Q: The target is a histidine-containing phosphotransfer protein from vascular plants: MAAAPLEQKYVELTEDMFKEGFLDDQFVQLQQLQDPSNPGFVAEVVTLFFEDSEKIIDSITETLETDPLDFKVLDAHVHQFKGSSSSIGAQRVKNVCISFRQCCDASNKEGCVNCLQQVKREYQLVKARLETLLQLEEQIVAAGGIVPQFE

The starting minibinder is: MTKEEKRKKLRSIVRRLKRFFLIQLRGQGVSDEKIEEVFDALEELVDNGGEDVEPDFEKLLKKARDILSDDDEDILRFFLQLFMKLIKRAKQ

Backbone model:
Amino acid sequence: MAAAPLEQKYVELTEDMFKEGFLDDQFVQLQQLQDPSNPGFVAEVVTLFFEDSEKIIDSITETLETDPLDFKVLDAHVHQFKGSSSSIGAQRVKNVCISFRQCCDASNKEGCVNCLQQVKREYQLVKARLETLLQLEEQIVAAGGIVPQFE
Amino acid sequence: MTKEEKRKKLRSIVRRLKRFFLIQLRGQGVSDEKIEEVFDALEELVDNGGEDVEPDFEKLLKKARDILSDDDEDILRFFLQLFMKLIKRAKQ
């Protein structure tokens, strides 16, 4: 497939993701670290974000199942997840993590359970979109194109 | 990919992240020299570190905590985890 239609799909998907708040400006900065000498950098970082996020979600889930609930351990896991999501610009996930940490600080178990369900949902939404974006990136490179940058 | 090609790629990533942090932290009064010390130590671990680099990364993170905001420390921790995984792959 020629690169130009793939580049257009990439731009449209990323514009939609920014408009809906799935990504913030940190993702643009991440893209700016990628160049011809390191063409798969964004894909590597995003793939690590998926692996890291799934381990952290498992740790949060396990911690919430403990009795008594150790809110400090829970907060530490949520803090790490906030850091991962911030690093790639996953704004909606980061924002749930901010609310989640407030629940941890308040020792509010019901709030923490609700935040876990929210962060799982937001993670799956951004993951699906990022997977499509990385597939487009791979196709663009294979077609000899250049992965677009924005804003 | 050869062991040396993997190291070259990691060095490139480290240098780019150093530039990112230098730009971001100058406006907060953190000296370029302190940031360079942290990233020079990271480059040395990429080049010369042993198989178990986790204690060395924890030392780096503790040093960085004195000069970074909580948000910037969180970003550094994420990328140190990336580097730890990539270094382990390169040595297997």

A: All structures and outcomes here are model predictions, untested by experiment.

Q: Which binds more strongly, F79Q+Q81Y or the starting sequence?

A: The start is predicted to bind more strongly, so it remains the parent sequence. Binder Phe79 brushes a largely hydrophobic target patch including Leu30 and Phe41, while binder Gln81 grazes target Leu48 and Asp52. Polar glutamine may suit that patch poorly, but the variant has no reliable pose to check.

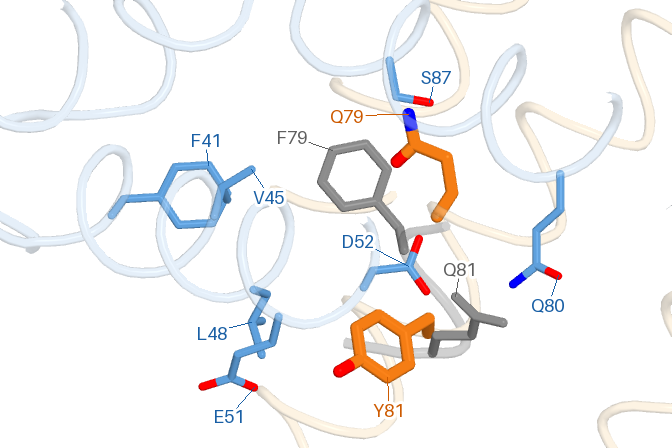
F79Q+Q81Y near target Phe41, Leu48 and Asp52, with old side chains gray, new ones orange and target residues blue. Dashes in these pictures mark polar contacts in a single prediction; the text counts only contacts that most of the models share.

Q: Does R16F+F20E bind less well than the parent sequence?

A: Yes, predicted binding falls, and the pose becomes uncertain. On the binder's first helix, Arg16 lies against target Leu33 and forms a salt bridge with Asp35, while Phe20 rests on target Gln29. Swapping a positive charge for a nearby negative one could disfavor binding beside Asp35.

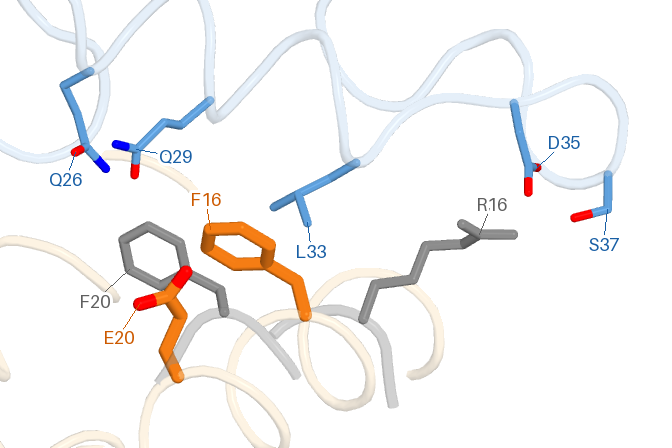
R16F+F20E laid onto the parent's pose, near target Gln29, Leu33 and Asp35.

Q: Would F78Y+L82I compromise the binder's hold?

A: Unlikely; the modelled hold tightens, and this becomes the parent sequence. On the binder's fourth helix, Phe78 sits among target Val45, Leu48, Phe49, Ser84, Ser87 and Ile88. Tyr78 keeps the serine contacts and trades the hydrophobic ones for a hydrogen bond to target Asp52. Ile82 meets target Leu48 as leucine did. The hydroxyl plausibly helps, though either substitution could contribute.

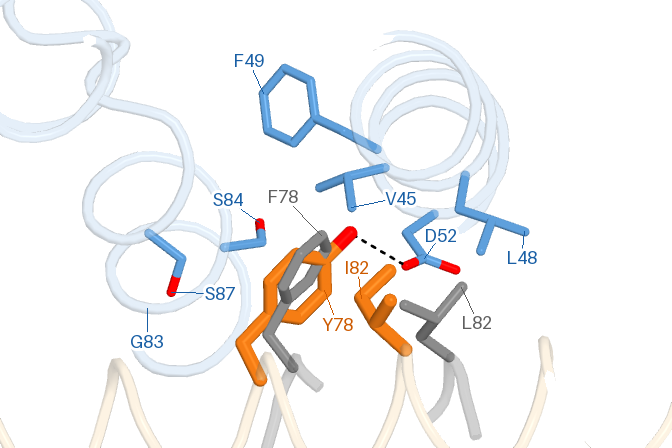
F78Y+L82I near target Leu48, Asp52, Ser84 and Ser87.

Q: Does Y78S+L86Y tend to improve or spoil binding?

A: It is predicted to spoil it badly, leaving no dependable pose. Serine probably cannot fill Tyr78's space or reach target Asp52. Binder Leu86 also gives way to a bulkier ring where it touched target Glu44 and Leu48.

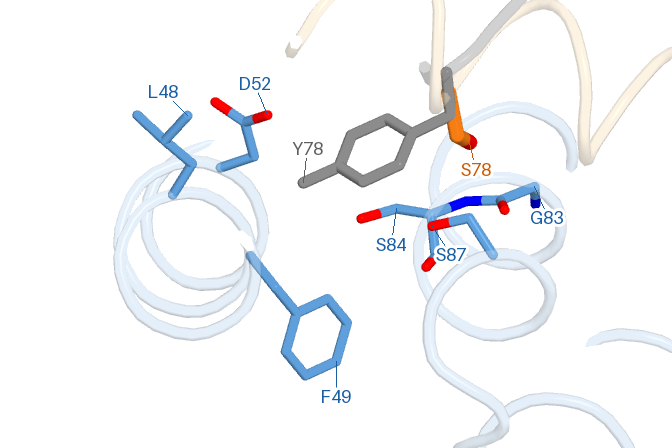
Y78S near target Asp52, Ser84 and Ser87.

Q: If the parent sequence acquires I75H+Y78L, which way does binding move?

A: Sharply downward, by prediction, with no trustworthy pose. Binder Ile75 nestles against target Ser86 and Ser87, where histidine may fit poorly, and leucine lacks the ring and hydroxyl that Tyr78 presents to target Asp52.

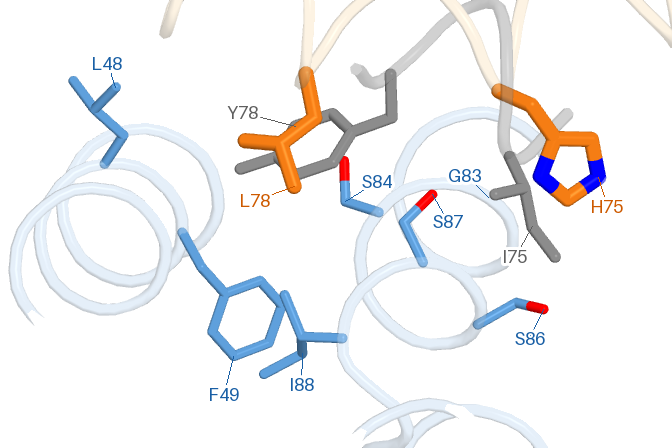
I75H+Y78L near target Phe49, Ser86 and Ser87.

Q: How does L17D+I75R rank against the parent sequence?

A: The parent is expected to bind far more strongly, and the variant cannot be placed confidently. Binder Leu17 covers target Leu33, and Ile75 meets the target's serines. Both become charged, and burying charge there would probably be costly.

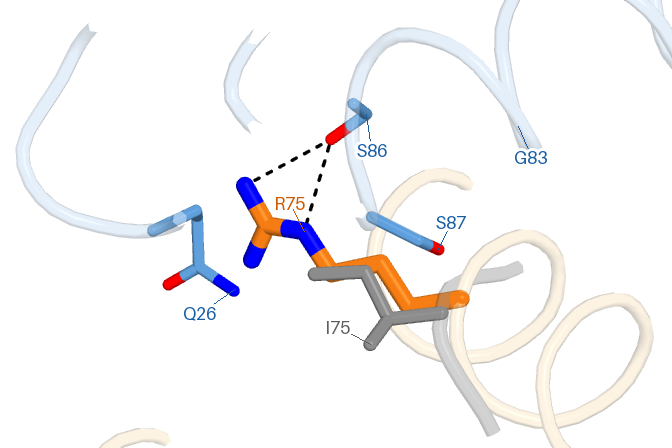
I75R near target Gln26, Ser86 and Ser87.

Q: Does R16F+R89Y bind less well?

A: Yes, much less well in the prediction, with the pose unresolved. Binder Arg16 pairs with target Asp35 and hydrogen-bonds to the backbone of Gln32; binder Arg89 pairs with target Glu51. Neutral rings cannot make those salt bridges, though which loss matters more is unclear.

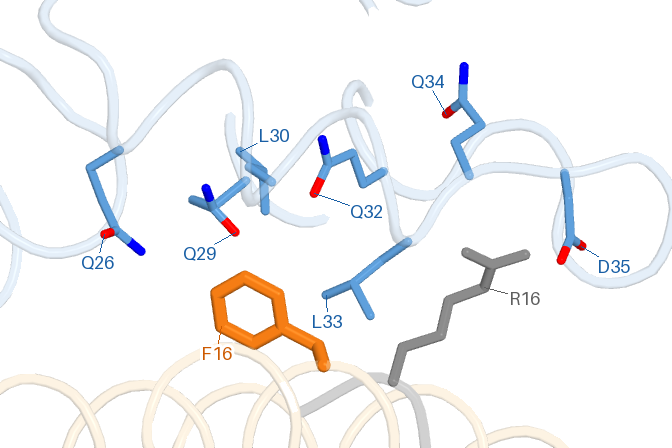
R16F near target Gln32, Leu33 and Asp35.

Q: Would Y78F+F79V compromise the hold?

A: Yes, the computed hold weakens. Phe78 regains its hydrophobic contacts but gives up the hydrogen bond to target Asp52. Smaller Val79 loses Phe79's contacts with target Leu30, Leu33 and Ser87. The binder shifts, and its Ile13 leaves target Asn38 and Phe41. Either substitution could be responsible.

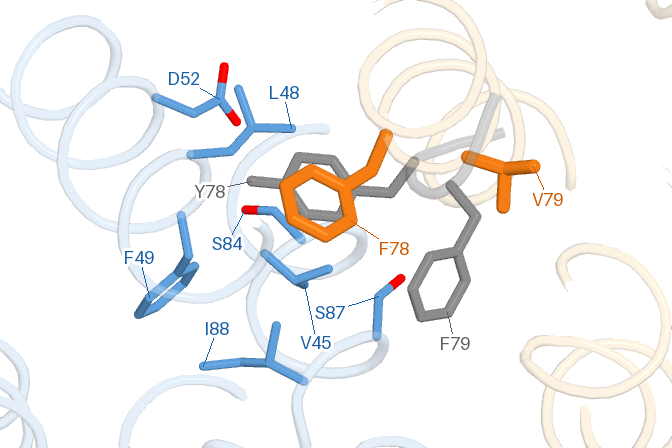
Y78F+F79V near target Phe49, Asp52 and Ser87.

Q: Does D74Y improve or spoil binding?

A: It spoils predicted binding severely. Binder Asp74, on the fourth helix, hydrogen-bonds to target His79 and forms a salt bridge with Lys82. Tyrosine merely leans on target His79 and Gln80, and the pose shifts. Packing apparently cannot replace those polar links.

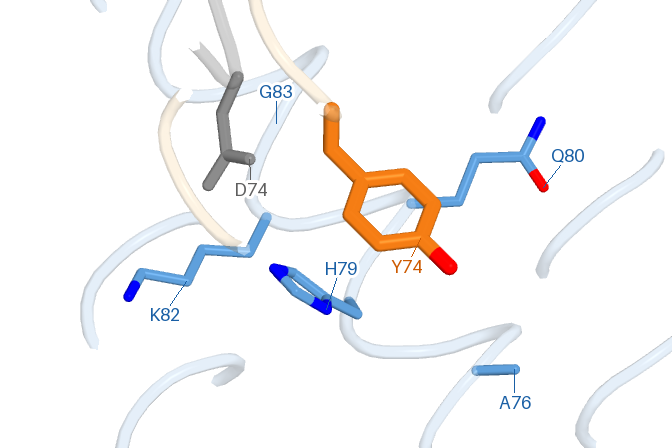
D74Y near target His79, Gln80 and Lys82.

Q: With F57V, which way does binding move?

A: Strongly upward in the model, making this the parent sequence. Position 57, on the binder's third helix, has no steady target contact with either side chain. Elsewhere, binder Lys6 gains a salt bridge to target Glu44, and binder Phe20 reaches target Gln32 and Leu33. The smaller residue may let the helices settle differently, but its own contacts do not explain the gain.

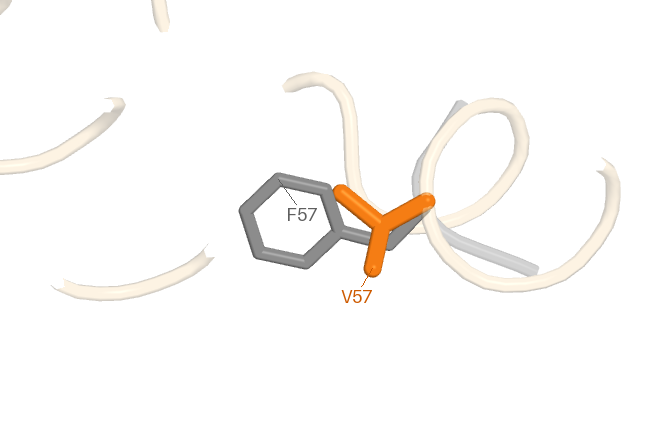
F57V, with no target residue close enough to be drawn.

Q: Which binds more strongly, K9I+L86H or the parent sequence?

A: The parent, by a wide predicted margin. Binder Lys9 hydrogen-bonds to the backbone of target Ser37, whereas Ile9 makes no lasting contact. His86 only grazes target Glu44 and loses leucine's contact with Leu48, perhaps being too polar for it. Binder Lys6 also loses its salt bridge.

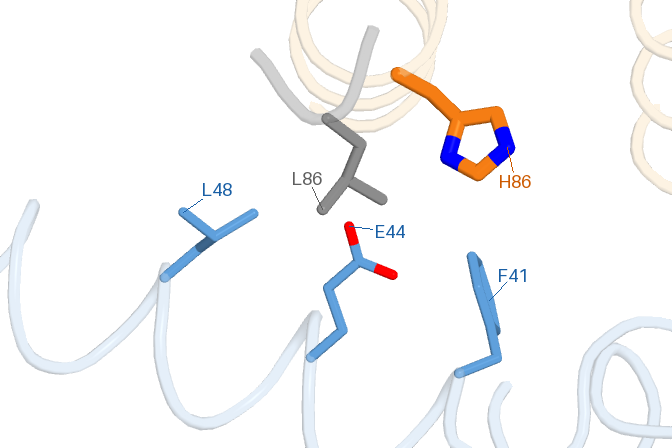
L86H near target Phe41, Glu44 and Leu48.

Q: Does D74A bind less well?

A: Yes, far less well by prediction. Alanine loses the hydrogen bond to target His79 and the salt bridge to Lys82, and some first-helix contacts disappear too. Since both a small and a large replacement do badly alone, the likely cause is the missing carboxylate.

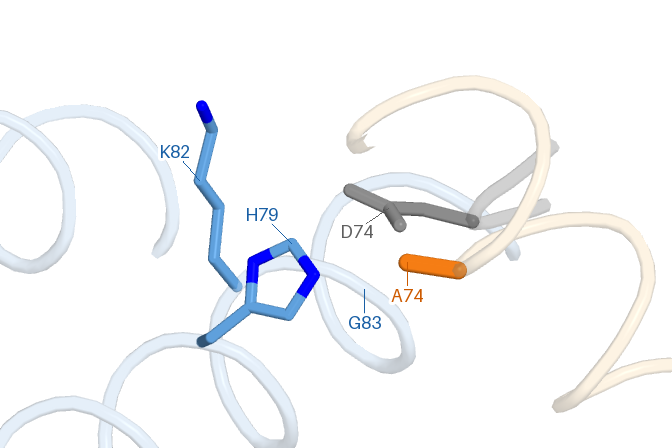
D74A near target His79, Lys82 and Gly83.

Q: Would K9E+F79I compromise the hold?

A: Yes, the modelled hold loosens greatly. Glu9 loses the bond to target Ser37, and a negative charge may be unwelcome near that loop's Asp35. Ile79 touches only target Ser87, where Phe79 covered Leu30, Leu33 and Phe41, suggesting that this patch needs the ring's reach. The two effects cannot be separated.

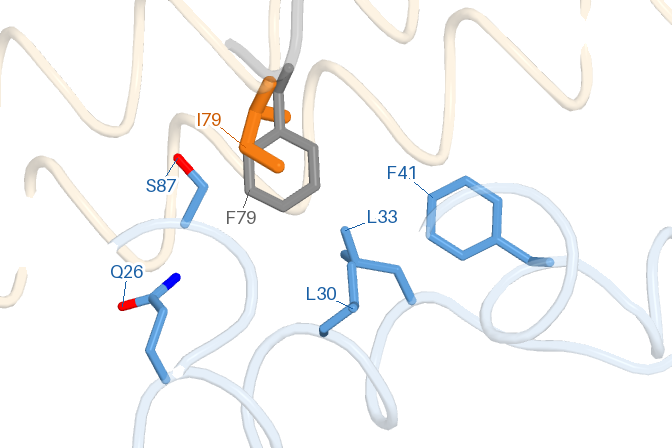
F79I near target Leu30, Leu33, Phe41 and Ser87.

Q: Does K18R+F20Q improve or spoil binding?

A: It is expected to improve it, and becomes the parent sequence. Binder Phe20 only packs against target Gln29, Gln32 and Leu33. Gln20 stays against Gln29 and Leu33 and adds hydrogen bonds to Gln29's side chain and backbone. Binder position 18 has no steady target contact before or after, so the glutamine is the likelier cause, though it is not tested alone.

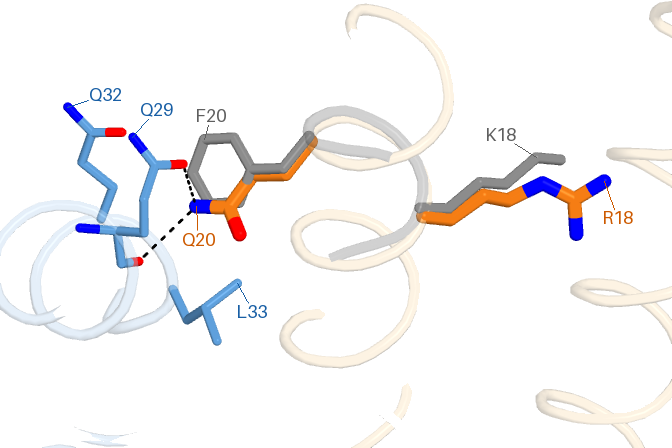
K18R+F20Q near target Gln29, Gln32 and Leu33.

Q: With D70A+R77K, which way does binding move?

A: Predicted binding stays about flat, so the parent sequence is kept. Both positions lie on the binder's fourth helix, but neither engages the target steadily before or after, which probably explains the tolerance.

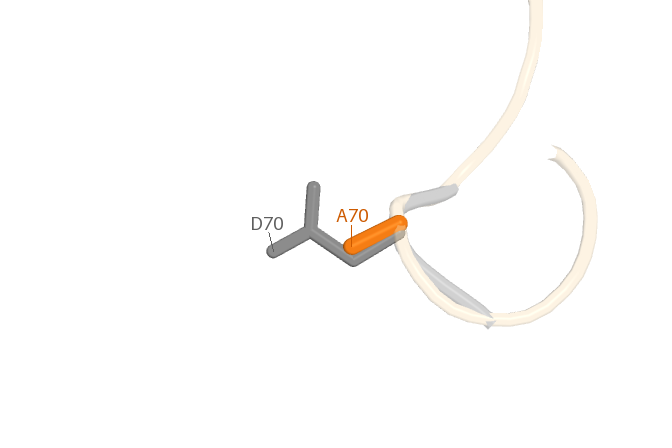
D70A, with no target residue close enough to be drawn.

Q: How does I13E+R16Y rank against the parent sequence?

A: The parent is predicted to bind far more strongly, and the variant finds no convincing pose. Binder Ile13 sits against target Leu33, Asn38 and Phe41, a largely nonpolar spot that probably resists glutamate. Tyrosine also cannot reproduce Arg16's salt bridge to target Asp35.

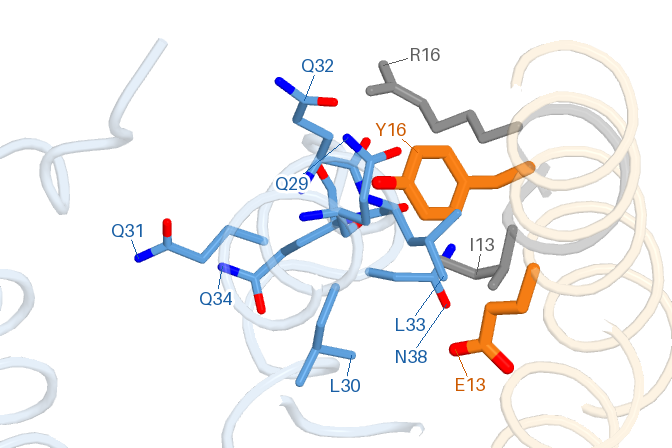
I13E+R16Y laid onto the parent's pose, near target Gln32, Leu33 and Asn38.

Q: Which design is best overall?

A: The one carrying K18R+F20Q+F57V+F78Y+L82I, which has a confidently modelled interface and is predicted to bind far better than the start: MTKEEKRKKLRSIVRRLRRQFLIQLRGQGVSDEKIEEVFDALEELVDNGGEDVEPDVEKLLKKARDILSDDDEDILRYFLQIFMKLIKRAKQ

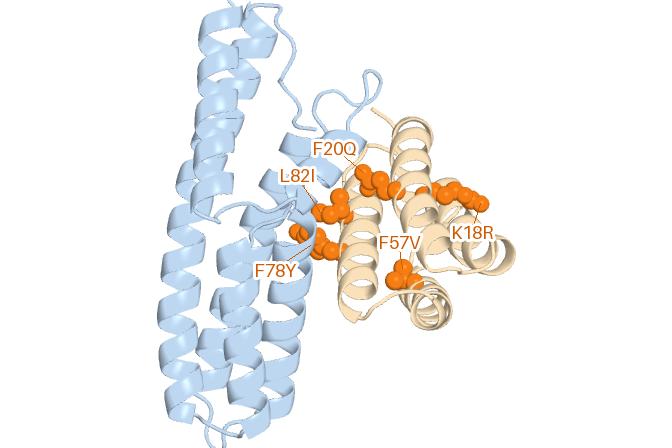
The whole final complex, with the target pale blue, the binder pale orange and side chains that differ from the start as orange spheres.

Q: What does this target want from a binder?

A: The predictions favor a hydrophobic center bordered by matched polar groups, presented by the binder's first and fourth helices. Binder Ile13, Leu17 and Phe79 cover the target patch formed by Leu30, Leu33 and Phe41. Binder Ile82 and Leu86 meet target Leu48, and Ile75 rests on target Ser86 and Ser87.

Around that center, the clearest preference is for binder Asp74 facing target His79 and Lys82. The predictions also favor a hydroxyl-bearing ring at binder position 78 for target Asp52, a neutral amide at 20 for target Gln29, and positive residues at 6, 16 and 89 for target Glu44, Asp35 and Glu51, with Lys9 by the Ser37 loop. Away from the interface, valine is preferred to phenylalanine at 57.

They argue against removing Asp74's carboxylate, putting aromatics in place of Arg16, shrinking the rings at 78 or 79, and introducing charge at 13, 17 or 75. Apart from positions 57 and 74, these preferences rest on paired substitutions or modelled contacts, so each residue's share is uncertain.